Researcher: The target is the protein with UniProt accession Q0ATU2: MLDKKARIRTSREYRNVFEKGKRLSGRFLIIYYVENALDNNRFGFITNKKIGMAVIRNRIKRQLRAIVREYQGQVKNKHDIVLVARAGIGKSSFEGMEKDYIAIMKKAGLFARNANKID

The starting antibody Fv, numbered sequentially along each of its heavy (HC) and light (LC) chains, is: VH: QVQLVQSGAEVKKPGASVKVSCKASGYTFTSYDINWVRQATGQGLEWMGWMNPDSGHTGYAQKFQGRVTMTRNTSISTAYMELSSLRSEDTAVYYCARDLGYDSGEFYFDYWGQGTTVTVSS VL: QSVLTQPPSVSAAPGQKVTISCSGSSSNIGSNYVSWYQQLPGTAPKLLIYDNNKRPSGIPDRFSGSKSGTSATLGITGLQTGDEADYYCGTWDSSLSAGYVFGGGTKLTVL

Folding the sequences together gives this model.
Amino acid sequence: MLDKKARIRTSREYRNVFEKGKRLSGRFLIIYYVENALDNNRFGFITNKKIGMAVIRNRIKRQLRAIVREYQGQVKNKHDIVLVARAGIGKSSFEGMEKDYIAIMKKAGLFARNANKID
Amino acid sequence: QVQLVQSGAEVKKPGASVKVSCKASGYTFTSYDINWVRQATGQGLEWMGWMNPDSGHTGYAQKFQGRVTMTRNTSISTAYMELSSLRSEDTAVYYCARDLGYDSGEFYFDYWGQGTTVTVSS
Amino acid sequence: QSVLTQPPSVSAAPGQKVTISCSGSSSNIGSNYVSWYQQLPGTAPKLLIYDNNKRPSGIPDRFSGSKSGTSATLGITGLQTGDEADYYCGTWDSSLSAGYVFGGGTKLTVL
């Protein structure tokens, strides 16, 4: 999965992103993002009760982690990024979440210009 | 069936502002971003920015930062582009266009408005 | 200024073939899919090719697209006088000022 260093872990770290970061909404996702003082990126994931029951929320969280892992080599370094699932995400497919993530990350300017060589 | 219908031609003086509207029909307005693209007479296409009608979030081309504001009214499925501090170089046809980025993960404009001519002259 | 370079003009006779090049960089064509737009005289642009080589419904198969490295190509076979238009490539640019970029445009004349 994501490396331990690539995870947002504490409430303080999450709060910093929400309070100081920029926000961008897609169809199924909202991202919050802020520069960090590290040499790497960190990712956080939030699903709330409006998404559905715990088994559904856990499935969505696993799918989002898989998407982030697949594209993490393309993300500009030094950012803390929190993905928040929107209420309608339960109606999406894995491919739909993936395409939404790609679009949001491009519009946020978070994909690196030289990441095109990573498959 | 998808249509983007823009407001009529405008003539403005330098220093003024212009607000162009783009009314969408034939699809769920809040599902796709609206982009604005301009074209000066005899010149190429110039991208100005995108606007998300659901959230109201925007991303502007650096050239227009501080002068452009893109907004919407979801109750009438209408997007707006306002350009301030107009100069003669802003004389152009202004287009709205729908992007399918959230469906595809790639950006392209599948439907375009008919264009709005803005003339800036003394 | 756009970093996508197109020839300013191309021409050929009816029935012939032409190609229109679009040259970019690793931050745009090298990292993102390319689209092509046709602009007939006095009209708004129309999507012609998306995802490098796919045609929207209603676009005939004599229009084709390809991408190699940091370059893209629009191909038009069986030229008709109605193909006389300006053609633009476009793609996302992932550089420091992320945004959409167009090529400078190519005027096609059918002689």

Modeller: All structures and binding changes here are predictions, not measurements.

Researcher: The first round puts aspartate in place of HC His57 and phenylalanine in place of HC Tyr102. What happens?

Modeller: The histidine rests against target Arg23 and Leu24, the tyrosine against target Gly26, Arg27 and Ala103. Predicted binding is far weaker. No reliable bound arrangement emerges, so contacts cannot explain the loss.

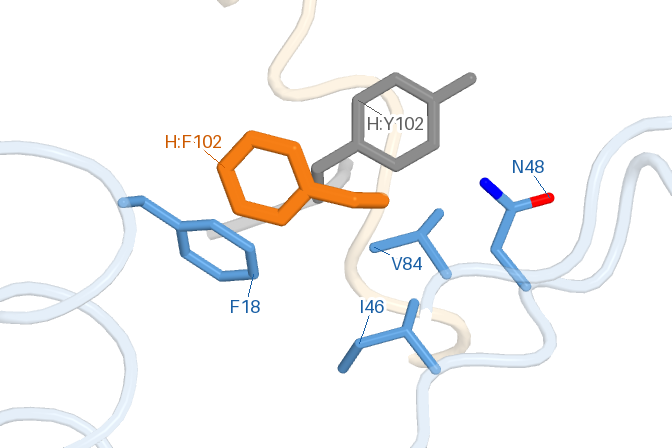
Phenylalanine (orange) in place of HC Tyr102 (gray), with the old binder overlaid on the new pose and target Phe18, Ile46, Asn48 and Val84 in blue. Only one of the repeated predictions is pictured each time, with dashes for its possible hydrogen bonds; the text counts only contacts that most of the models share.

Researcher: From the start again, what about aspartate in place of HC His57 with tyrosine in place of HC Ser55?

Modeller: The serine only grazes target Ser25. This pair is computed to be highly unfavorable. The antibody's placement is uncertain; tyrosine may be too bulky here.

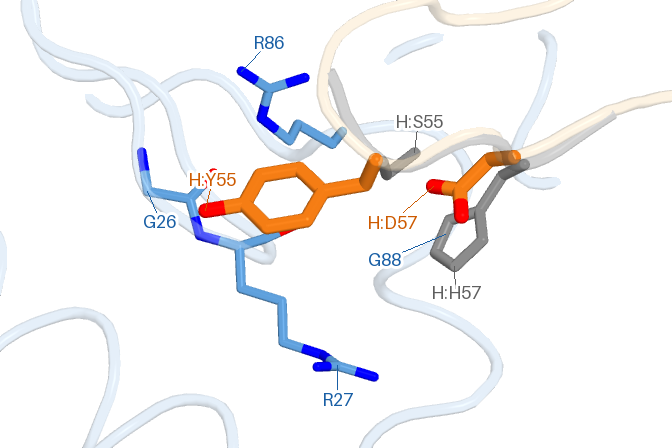
HC Tyr55 and Asp57, with the old binder overlaid on the new pose, alongside target Gly26, Arg27, Arg86 and Gly88.

Researcher: And the same aspartate with threonine in place of HC Ser55?

Modeller: Predicted binding is slightly stronger, making this the parent sequence for further edits. HC Asp57 lies against target Leu24 and hydrogen-bonds to the target's Ser25 backbone, while the threonine brushes target Arg23 and Ser25. That bond may help, and the earlier losses probably involve aspartate's companion edits.

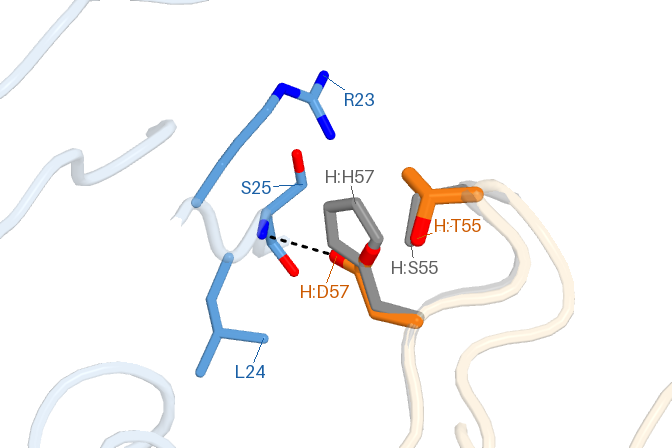
HC Asp57 and Thr55 with target Arg23, Leu24 and Ser25.

Researcher: Next, tryptophan in place of HC Tyr32 and serine in place of HC Thr55?

Modeller: The tyrosine just reaches target Arg27. The pair is computed to be slightly unfavorable. The serine keeps threonine's light contacts and the tryptophan presses against target Arg27, but HC Ser31 loses its backbone hydrogen bond to that arginine, perhaps displaced by the larger ring.

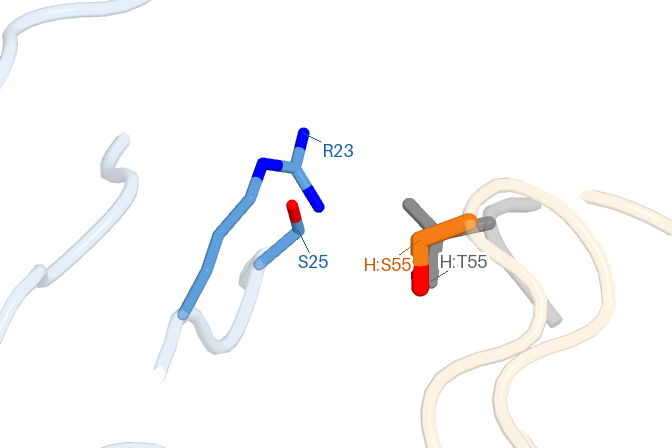
Serine in place of HC Thr55, with target Arg23 and Ser25.

Researcher: What about serine in place of both HC Thr55 and HC Gly59?

Modeller: The glycine has no consistent target contact. Slightly stronger predicted binding makes this the parent sequence. HC Ser55 still brushes target Arg23 and Ser25, and HC Ser59 finds no lasting partner, leaving the gain unexplained.

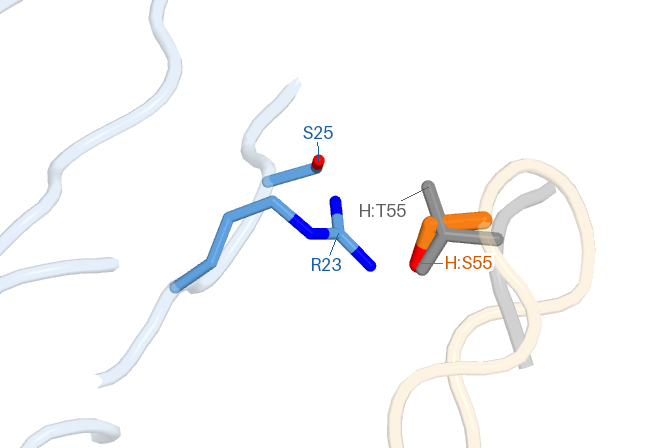
Target Arg23 and Ser25 beside serine in place of HC Thr55.

Researcher: Then glycine in place of HC Ser59 and threonine in place of HC Glu106?

Modeller: The glutamate forms a salt bridge with target Lys106. Predicted binding is a little weaker. Neutral threonine only skims the lysine, so the lost charge pairing may matter, though the glycine could also contribute.

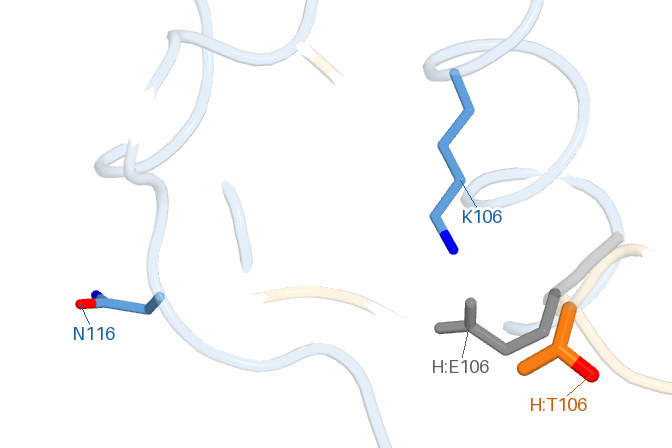
Threonine in place of HC Glu106, with target Lys106 and Asn116.

Researcher: And that glycine edit with tyrosine in place of HC Leu100?

Modeller: Neither old residue steadily touches the target. The combination is computed to be mildly unfavorable. Neither replacement holds a contact, although HC Tyr102 gains a hydrogen bond to the target's Ser25 backbone. The contacts don't explain the decline.

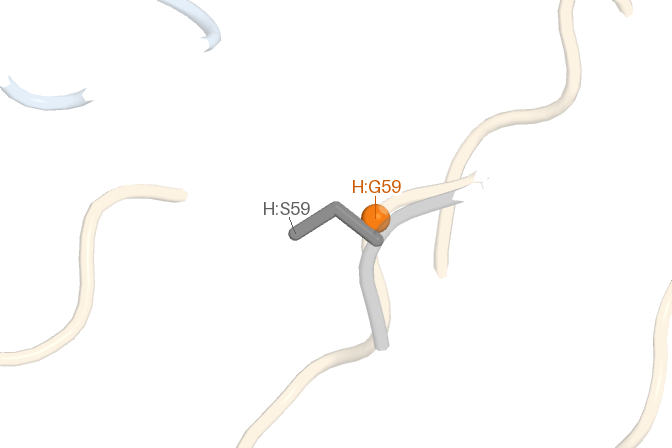
Glycine in place of HC Ser59, with no target residue near enough to draw.

Researcher: What if the glycine edit comes with serine in place of HC Asn35?

Modeller: The asparagine has no persistent target contact. Predicted binding is much weaker, with no dependable pose. Possibly this asparagine supports the binding loops from within the antibody.

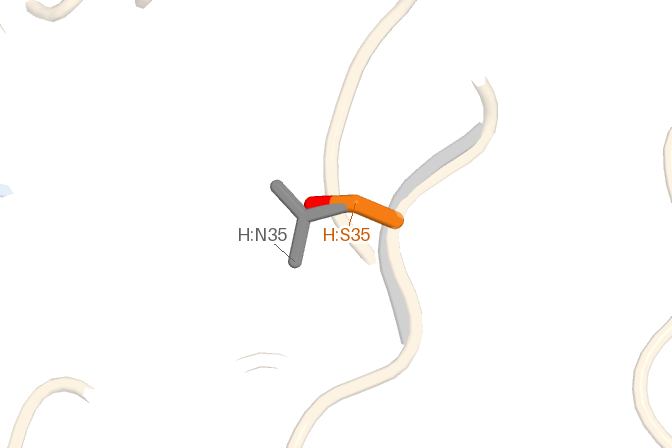
Serine in place of HC Asn35, with the old binder overlaid on the new pose and no target residue within drawing range.

Researcher: And the glycine edit with histidine in place of HC Asn52?

Modeller: This asparagine hydrogen-bonds to the target's Ser25 backbone. The round is computed to be strongly unfavorable. The complex cannot be placed reliably; a histidine ring may fail to reproduce the amide's bonding geometry.

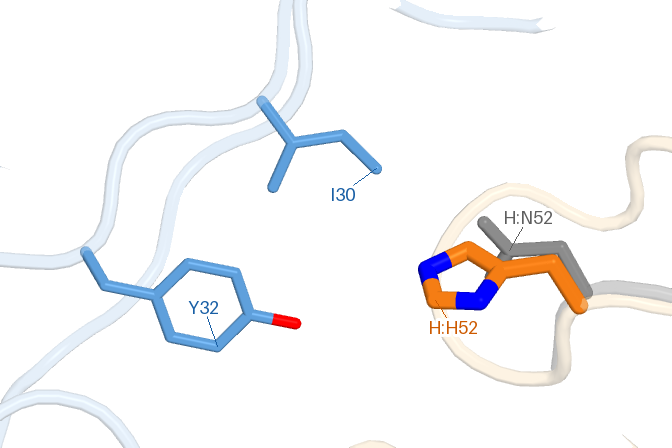
Histidine in place of HC Asn52, with the old binder overlaid on the new pose, alongside target Ile30 and Tyr32.

Researcher: Now the glycine edit joins serine in place of HC Leu100, aspartate in place of LC Asn32 and tyrosine in place of LC Leu96. What follows?

Modeller: The asparagine hydrogen-bonds to target Lys106; the others lack steady target contacts. Predicted binding is stronger, and all four edits enter the parent sequence. LC Asp32 makes a salt bridge with that lysine, LC Tyr96 grazes target Lys76, and the HC replacements remain unengaged. Charge pairing plausibly helps, but no edit is isolated.

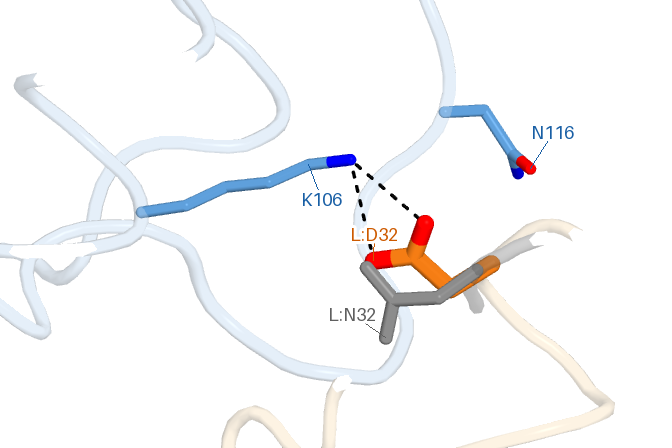
Aspartate in place of LC Asn32, with target Lys106 and Asn116.

Researcher: How about histidine in place of LC Ser94, with leucine in place of both HC Ser100 and LC Tyr96?

Modeller: LC Ser94 sits against target Arg113 and hydrogen-bonds to its backbone. Predicted binding is essentially unchanged, so the parent sequence stays. The histidine contacts target Lys106, Phe111, Ala112 and Arg113, bonding to the Phe111 backbone and, through its own backbone, to target Lys76. LC Leu96 still grazes that lysine. Further LC hydrogen bonds appear, without evident net benefit.

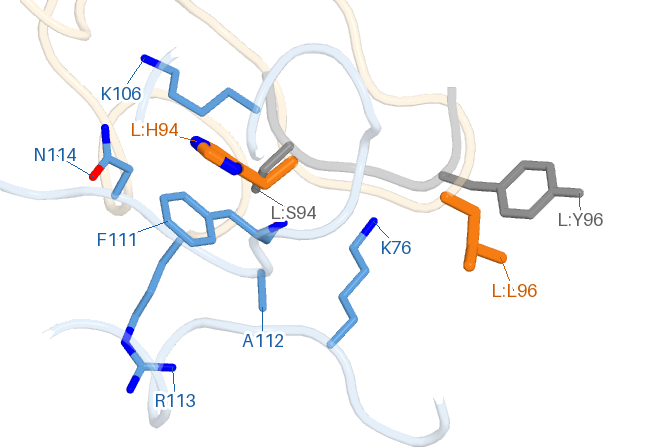
LC His94 and Leu96 with target Lys76, Lys106 and Phe111 through Asn114.

Researcher: What does alanine in place of LC Ser31 do alone?

Modeller: The serine leans on target Arg113. The edit is computed to be roughly neutral and is dropped. Alanine meets target Asn114 instead, and contacts appear elsewhere with target Lys117 and Asp119. This terminal stretch may be too mobile to reward them.

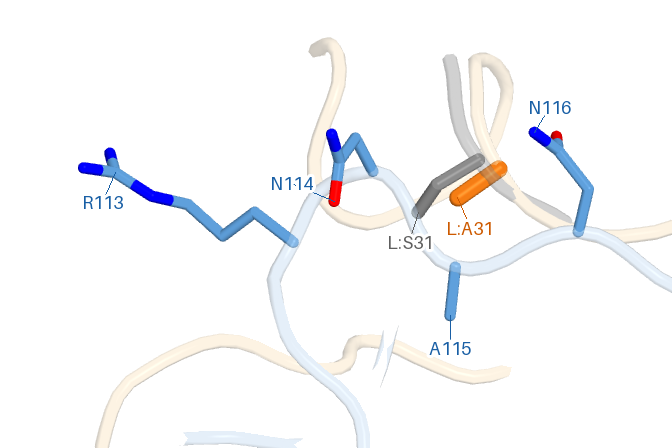
Alanine in place of LC Ser31, with target Arg113 through Asn116.

Researcher: And tyrosine in place of LC Ser31?

Modeller: Predicted binding again hardly moves, and the serine stays. The ring lies against target Gln74, Phe111, Ala112 and Arg113, and the tyrosine hydrogen-bonds to the glutamine. Small and large side chains fare alike, suggesting a tolerant position.

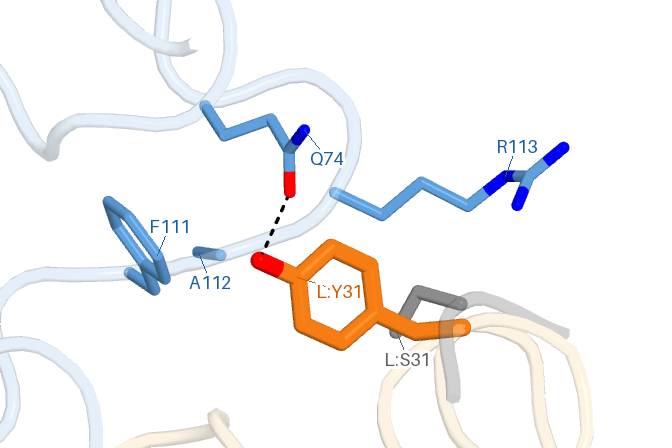
Tyrosine in place of LC Ser31, with target Gln74, Phe111, Ala112 and Arg113.

Researcher: What about glycine in place of HC Ser31, threonine in place of HC Glu106 and asparagine in place of LC Ser31?

Modeller: Beforehand, the HC Ser31 backbone hydrogen-bonds to target Arg27, the glutamate pairs with target Lys106, and LC Ser31 contacts target Arg113. The set is computed to be favorable and is kept. Glycine preserves the backbone bond, threonine merely brushes the lysine, and asparagine skims target Arg113 and its neighbors. These contacts don't explain the gain. LC Asp32 may now make the glutamate dispensable.

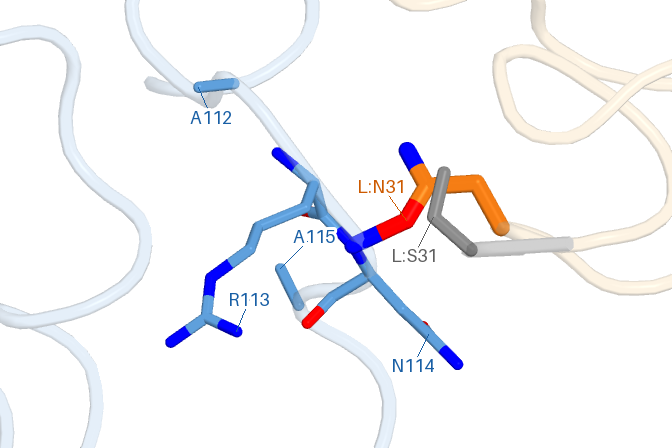
Asparagine in place of LC Ser31, with target Ala112 through Ala115.

Researcher: Which design is best overall?

Modeller: This last one, with far stronger predicted binding than the start: VH: QVQLVQSGAEVKKPGASVKVSCKASGYTFTGYDINWVRQATGQGLEWMGWMNPDSGDTGYAQKFQGRVTMTRNTSISTAYMELSSLRSEDTAVYYCARDSGYDSGTFYFDYWGQGTTVTVSS VL: QSVLTQPPSVSAAPGQKVTISCSGSSSNIGNDYVSWYQQLPGTAPKLLIYDNNKRPSGIPDRFSGSKSGTSATLGITGLQTGDEADYYCGTWDSSYSAGYVFGGGTKLTVL

It carries HC Gly31, Asp57, Ser100 and Thr106, plus LC Asn31, Asp32 and Tyr96.

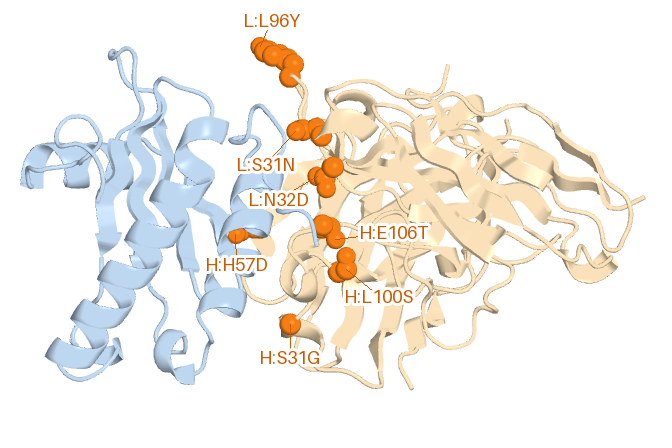
The final complex, with the target pale blue, the binder pale orange and side chains that differ from the start as orange spheres.

Researcher: What does this target want from a binder?

Modeller: The predictions favor carboxylates facing its basic residues: HC Asp33 and Asp99 at target Lys107, HC Asp54 at target Arg86, HC Asp57 at target Arg23, HC Asp103 at target Arg27, and LC Asp32 at target Lys106.

Aromatics supply the packing: HC Trp50 against target Leu24 and Lys107, HC Tyr102 against target Gly26, Arg27 and Ala103, and HC Phe107 and LC Trp92 along target Lys106 and Lys107. HC Asn52 and Asp57 hydrogen-bond to the target's Ser25 backbone.

Though the evidence comes from paired edits, the predictions favor keeping HC Asn35, Asn52 and Tyr102 and avoiding bulk at HC position 55. Simply adding contacts with the target's terminal stretch brings no predicted gain.